Biochemist: The target is the DNA utilization protein HofO from Enterobacter: MKATVPGRERPFSPLEFQAEGTRLVHWRPRQGGGELVLDAGWEQIPEVFSRLALRDVKVSAFTLAPEGSLLRLSVQLEQNDAN

The starting minibinder is: NSISFSAFIALLREYEKEEPLTTENVIAALRERGISPVVFEAESEEEARRAIAAFQELVEESRRRAAQ

Computed backbone of the complex, before any changes:
Amino acid sequence: MKATVPGRERPFSPLEFQAEGTRLVHWRPRQGGGELVLDAGWEQIPEVFSRLALRDVKVSAFTLAPEGSLLRLSVQLEQNDAN
Amino acid sequence: NSISFSAFIALLREYEKEEPLTTENVIAALRERGISPVVFEAESEEEARRAIAAFQELVEESRRRAAQ
């Protein structure tokens, strides 16, 4: 499905996170989801979660840790209906 | 030395009493206490949504207080 239909959850893409005040550190795909690791500022993290809510994934876990002058956010994602 | 997300939120609310939360002072609070990482593991989709909403509310409240 092309990503031009409004009102639907879009497929998850890690690349969309590296251009808007966050830095993509890693994306490690696995069966049924993956691990998304970003470096972001404190005020940017709510936007990360808001974006994820518009995609076909759900958050099962996350961690935050200091990394230099930013916060490293590691998110465990599960694809919706990924049985 | 890890802590739970709920303990992290409680810690940050104590720091917010002294100064508005910023990337710098959140990092400083974690480093001062030797915390790495803050951990959240959801038992359900609803629990994940509530935890994320609490995080979003804290950031929004901190922004609002900083503007006063």
């Amino acid at each position: 499905m092309k990503a031009t239909v409004p009102g639907r959850e879009r497929p998850f893409s890690p690349l969309e996170f590296q251009a808007e005040g966050t830095r993509l550190v890693h994306w490690r795909p696995r069966q049924g989801g993956g691990e998304l690791v970003l470096d972001a500022g404190w005020e940017q993290i709510p936007e990360v979660f808001s974006r994820l809510a518009l995609r076909d994934v759900k958050v099962s876990a996350f961690t935050l840790a200091p990394e230099g002058s930013l916060l490293r956010l590691s998110v465990q994602l599960e694809q919706n209906d990924a049985n | 030395n890890s802590i739970s997300f709920s303990a992290f939120i409680a810690l940050l609310r104590e720091y917010e009493k002294e100064e508005p939360l910023t990337t710098e002072n959140v990092i400083a609070a974690l480093r001062e206490r030797g915390i790495s990482p803050v951990v959240f593991e959801a038992e359900s989709e609803e629990e994940a949504r509530r935890a994320i909403a609490a995080f979003q509310e804290l950031v929004e409240e901190s922004r609002r207080r900083a503007a006063q």

Structural biologist: Every structure and binding outcome here is a computer prediction, not a measurement.

Biochemist: With that binder as the template, how does I27L+R63K fare?

Structural biologist: It scores about level, so the template stays. In binder helix 2, leucine keeps isoleucine's contacts with target S69, L70 and L71 and adds P66. In helix 3, lysine loses arginine's hydrogen bond to the target's E43 backbone. The changes may offset each other, or both matter little.

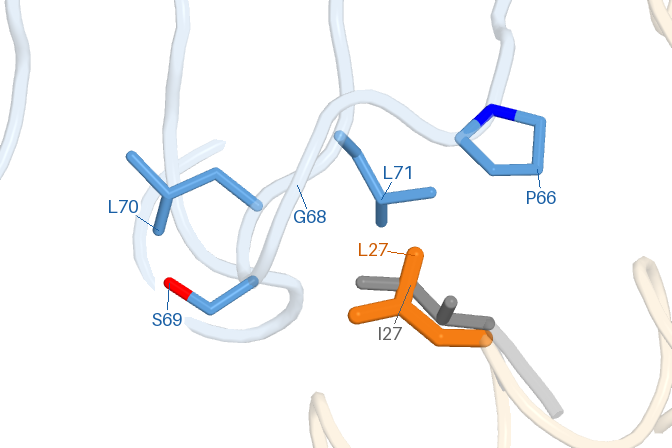
I27L near target P66 and G68 to L71, with the old side chain gray, the new orange and target residues blue. Here and below, any dashes link polar atoms that lie close in one sampled model; the text counts only contacts that most of the models share.

Biochemist: What about I52L+F55V, both in helix 3?

Structural biologist: Another near tie, and neither is kept. Binder residue 52 holds target F49 but loses V59. The smaller valine at 55 stays against target W42 and I45, trading F49 and L64 for P46, and binder Q56 loses its hydrogen bonds. A ring at 55 appears dispensable.

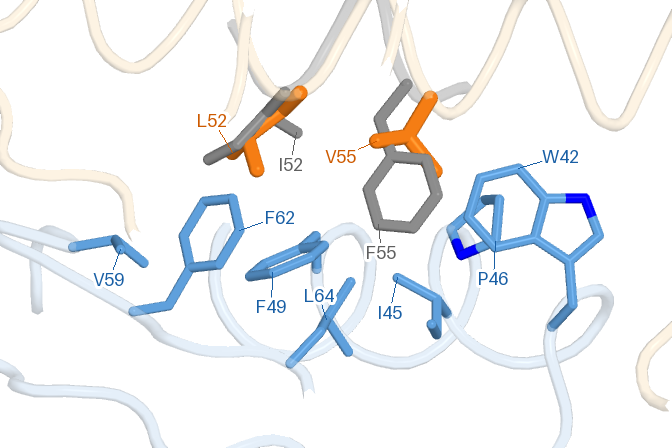
I52L+F55V among target W42, I45, P46, F49, V59 and L64.

Biochemist: And I27Y+F40N?

Structural biologist: That mutant scores far below the template. Tyrosine leaves target S69 to L71 for P66 to G68, hydrogen bonding to the G68 backbone. Asparagine, on the binder's strand, retains the contacts with target F62, but binder R31 and A42 lose their hydrogen bonds to the target. Tyrosine may be too bulky, though either change could be responsible.

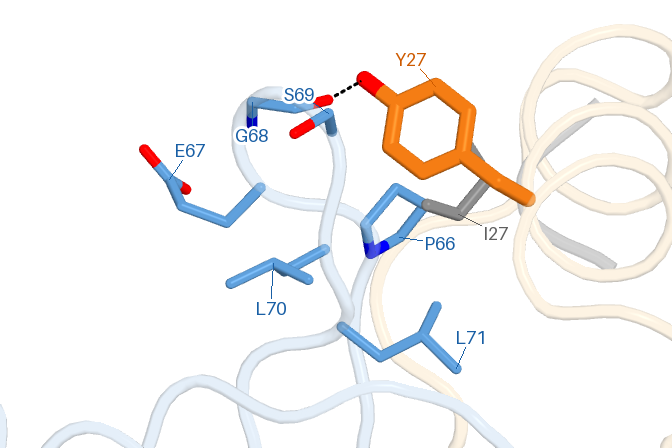
I27Y beside target P66 to L71.

Biochemist: What does F55L+Q56R do?

Structural biologist: It is superior by the score and becomes the template. Leucine keeps target W42 and I45, exchanging F49 and L64 for P46. Arginine, like glutamine, lies against target P46 and hydrogen bonds to S50, although here it lacks the bond to the P46 backbone. Leucine may fit this hydrophobic helix face more comfortably, but the contacts offer no clear explanation.

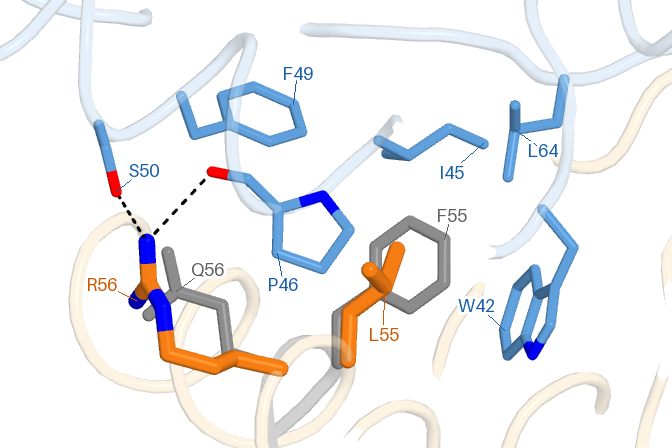
F55L+Q56R with target W42, I45, P46, F49, S50 and L64.

Biochemist: How does F8V+L55M compare?

Structural biologist: It scores below the new template. In helix 1, phenylalanine reaches target W42 and L64, whereas valine makes no lasting contact. Methionine keeps target W42 and I45 but swaps P46 for F49 and F62. Removing the ring plausibly leaves a gap, though methionine could contribute too.

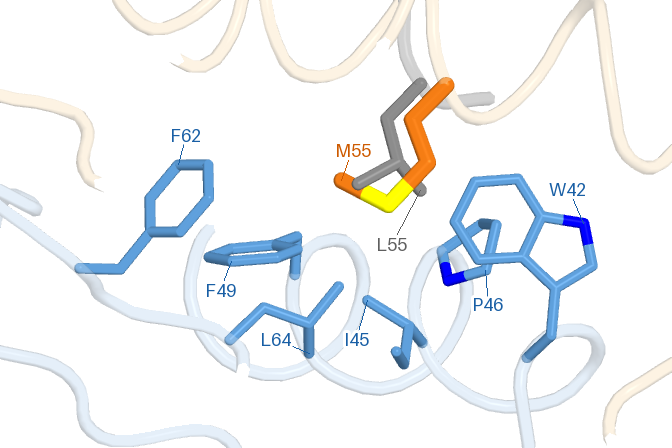
L55M among target W42, I45, P46, F49 and F62.

Biochemist: What happens with P37E+E41R?

Structural biologist: The score hardly moves, and the template stands. The binder's loop proline rests on target T63, while glutamate only skims T63 to A65. On the strand, arginine settles against target A61, which the old glutamate merely brushes. Neither contact seems decisive.

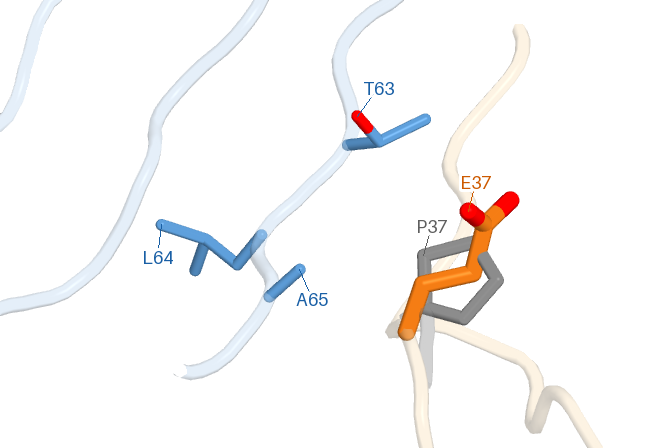
P37E beside target T63, L64 and A65.

Biochemist: And E41R+A48L?

Structural biologist: This one scores above the template, and both changes carry forward. In helix 3, alanine scarcely reaches target V59, but leucine nestles against F49, V59 and F62. Binder I52 also gains target P46 and F62, while some contacts elsewhere lapse. Arginine only grazes the target and brought no evident gain alongside P37E, so leucine filling a hydrophobic patch is the likelier cause.

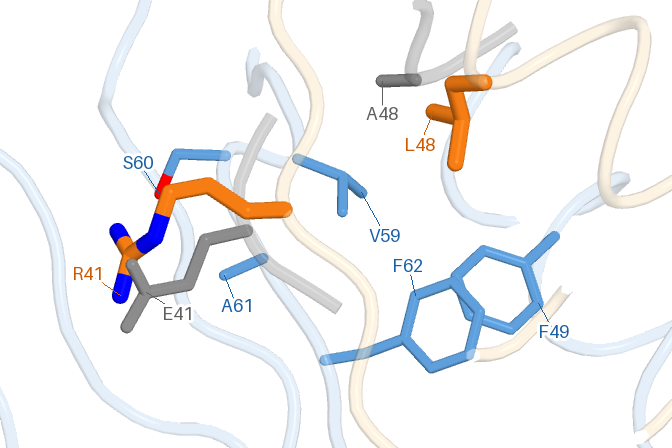
E41R+A48L with target F49 and V59 to F62.

Biochemist: What about E16L+I35L?

Structural biologist: It is superior by the score and takes over as template. Position 16, in helix 1, has no stable target contact before or after, and loop position 35 loses a faint touch on target P66. Elsewhere, binder I27, V38 and S62 gain packing against target P66, L64 and W42 respectively, while binder P37 leaves target T63. Any benefit looks indirect, perhaps through how the binder settles.

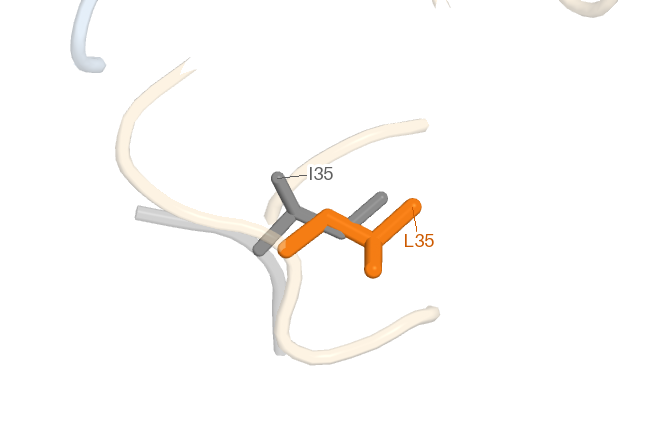
I35L, with no target residue near enough to draw.

Biochemist: How does F8V+R41M do?

Structural biologist: It is far inferior by the score. The binder shifts on the target: residue 8 goes from brushing target L64 to lying against F49, and methionine meets target A61. Binder F5 loses target F62, and binder L12 loses target W42. Both mutants containing F8V fall, suggesting that the ring helps seat helix 1 even when its direct contact is light, but it is never changed alone.

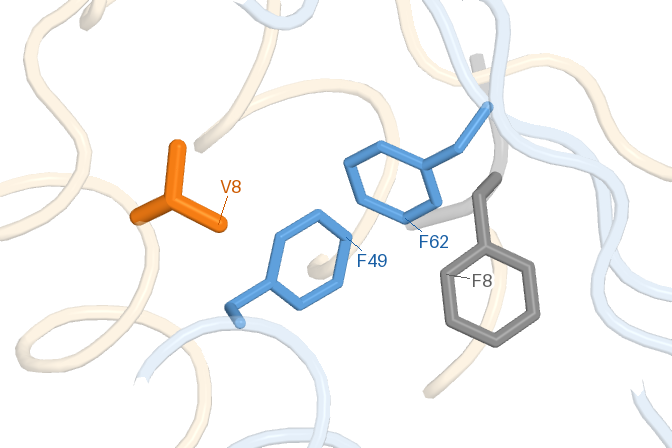
F8V near target F49 and F62, with the old binder laid onto the new pose.

Biochemist: And I27A+I52V?

Structural biologist: It scores much like the template, which stays. Alanine only grazes the target's P66 to L71 stretch, where isoleucine sits snugly, and valine keeps target P46 and F49 but loses F62. Binder T23 and V26 pick up target L70 and L71 respectively, which may compensate for the smaller side chains.

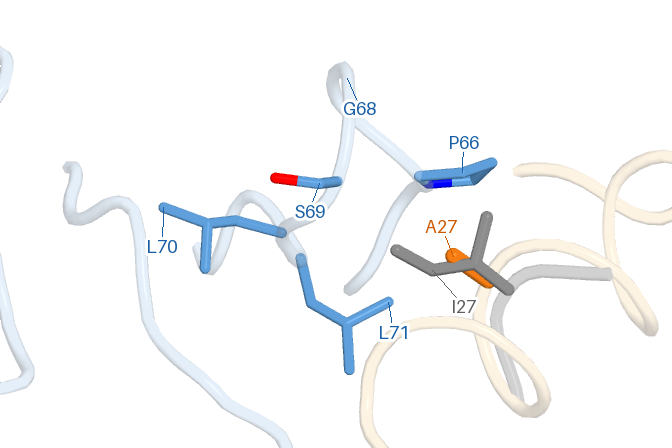
I27A near target P66, G68, L70 and L71.

Biochemist: What comes of T23L+E45G?

Structural biologist: No real change in score, so neither is adopted. In helix 2, leucine gives up threonine's hydrogen bond to the target's W42 backbone but adds packing with W42, L70 and L71, possibly an even trade. Glycine, in helix 3, loses only a glancing contact with target K58.

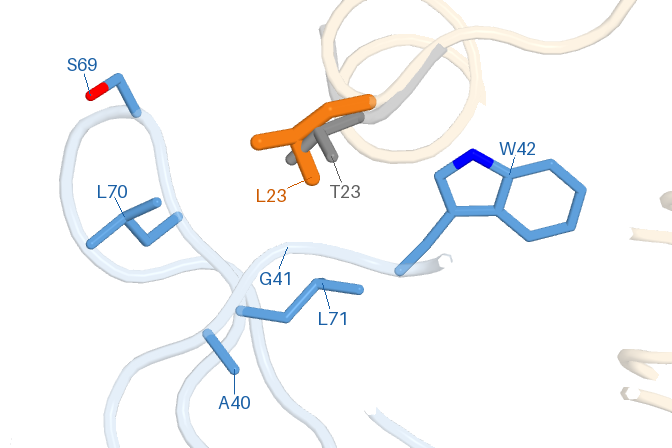
T23L between target A40 to W42 and S69 to L71.

Biochemist: What about L21F+R56E?

Structural biologist: That is inferior by the score. Binder loop residue 21 contacts target W42 either way. In this template arginine hydrogen bonds to target S50 and the P46 backbone; glutamate keeps only the packing on P46, and binder L48 loses target F49. Glutamate's side chain cannot donate those bonds, a plausible cost, though L21F may share the blame.

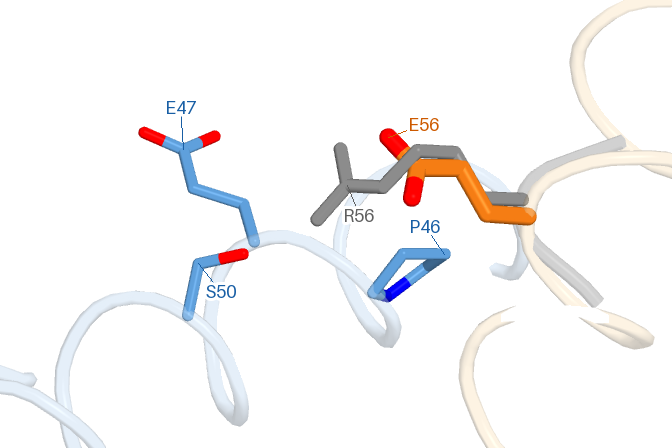
R56E beside target P46, E47 and S50.

Biochemist: How does I27F+R41M fare?

Structural biologist: It scores far below the template. Phenylalanine trades target S69 and L70 for L64 and A65, and binder R31 loses its hold on target P66 and G68. Methionine again meets target A61. As with tyrosine, a ring at 27 may disturb the fit against this loop, but R41M also appears in another steep fall, so the cause is uncertain.

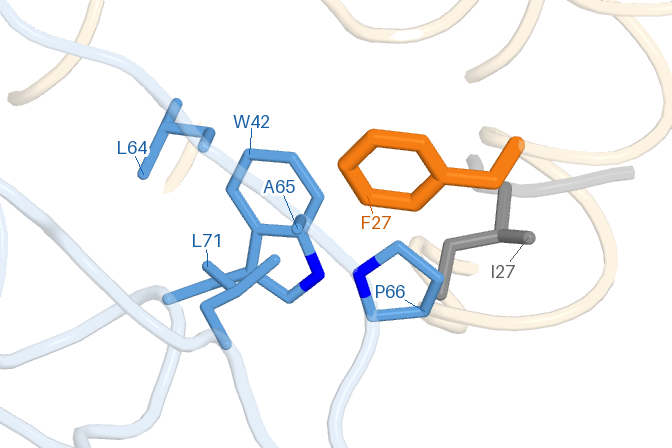
I27F near target W42, L64 to P66 and L71, with the old binder laid onto the new pose.

Biochemist: And A42I+L55F?

Structural biologist: By the score, it is far inferior. On the strand, isoleucine keeps alanine's backbone bond to target S60 and adds packing with V59 and F62. Phenylalanine touches the same residues as leucine. However, binder L12 loses target W42, binder L48 loses target F49, and binder R31 loses its hydrogen bond. The combined bulk may crowd an interface that now includes L48.

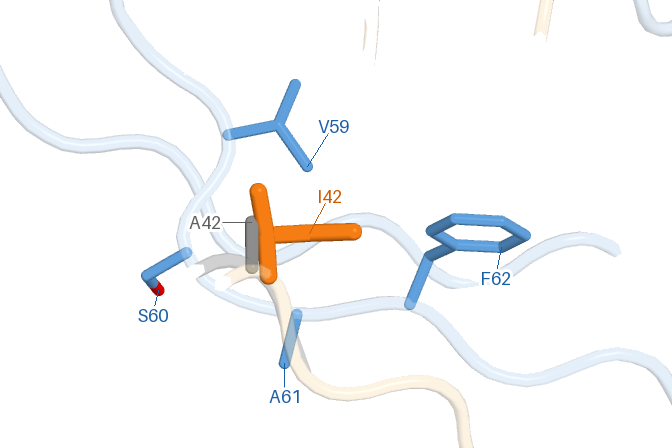
A42I against target V59 to F62.

Biochemist: What does L21F+T22I do?

Structural biologist: It scores below the template. Both binder loop positions loosen from target W42: residue 21 now only brushes it, and residue 22 loses its faint contact. Both mutants with L21F decline, hinting that leucine fits better beside the tryptophan.

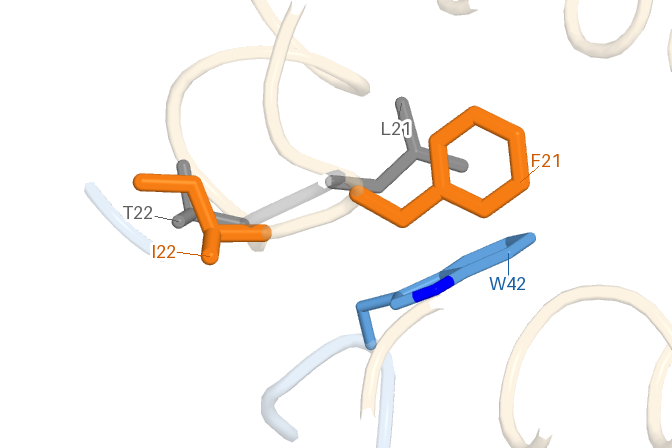
L21F+T22I near target W42.

Biochemist: What happens with V38P+F40W?

Structural biologist: The mutant lands far below the template in score. Valine packs against target L64 and pairs with its backbone; proline loses both interactions. Tryptophan preserves phenylalanine's packing and backbone bond with target F62. Proline has no amide hydrogen to donate, so disrupted strand pairing is the likely problem, although the larger ring could add strain.

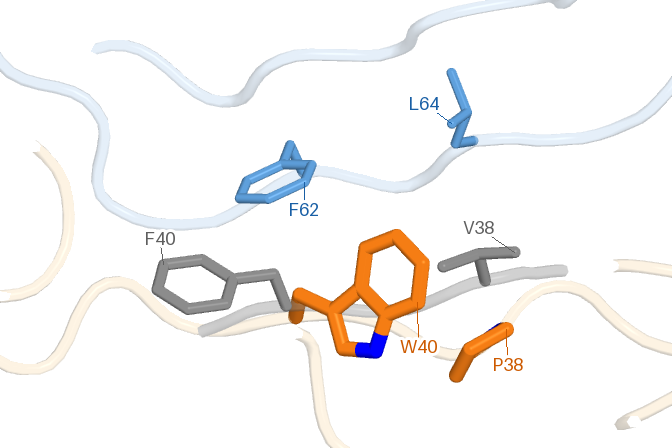
V38P+F40W beside target F62 and L64.

Biochemist: And L21I+L55K?

Structural biologist: It is far inferior by the score. Isoleucine still meets target W42, but lysine abandons leucine's contacts with target W42, I45 and P46. Helix 1 contacts rearrange too, with binder F5 moving from target F62 to W42. The cost of burying a charge on this hydrophobic patch probably explains much of the drop.

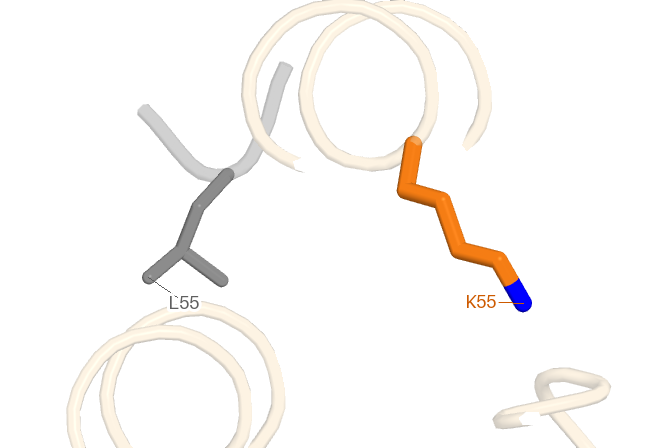
L55K, with the old binder laid onto the new pose and no target residue near enough to draw.

Biochemist: Which design is best overall?

Structural biologist: The template carrying E16L+I35L+E41R+A48L+F55L+Q56R, which scores far above the start and has a confidently predicted interface.

Its sequence is: NSISFSAFIALLREYLKEEPLTTENVIAALRERGLSPVVFRAESEEELRRAIAALRELVEESRRRAAQ

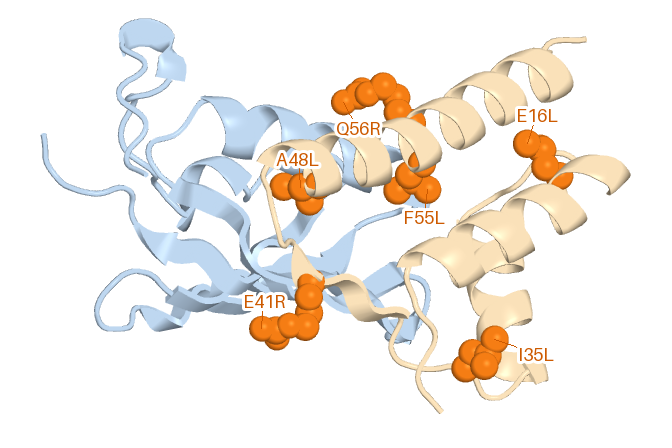
The whole final complex, with the target pale blue, the binder pale orange and side chains that differ from the start as orange spheres.

Biochemist: So what does this target want from a binder?

Structural biologist: The predictions favor a paired strand with fitted hydrophobic packing around it. Binder V38, F40 and A42 bond backbone to backbone with target L64, F62 and S60. Leucines at binder 48 and 55 cover the target's F49, V59 and F62 patch and its W42, I45 and P46 face, while binder L12, L21, V26, L58 and V59 surround that tryptophan. They also favor a hydrogen bond donor such as arginine at binder 56, facing target S50, and an aliphatic side chain at binder 27, where even alanine is tolerated.

Since the changes come in pairs, the warnings are inferences. In the binder, the predictions disfavor proline at 38, lysine at 55, glutamate at 56, rings at 21 or 27, shrinking F8, added bulk at 42 and 55 together, and possibly methionine at 41.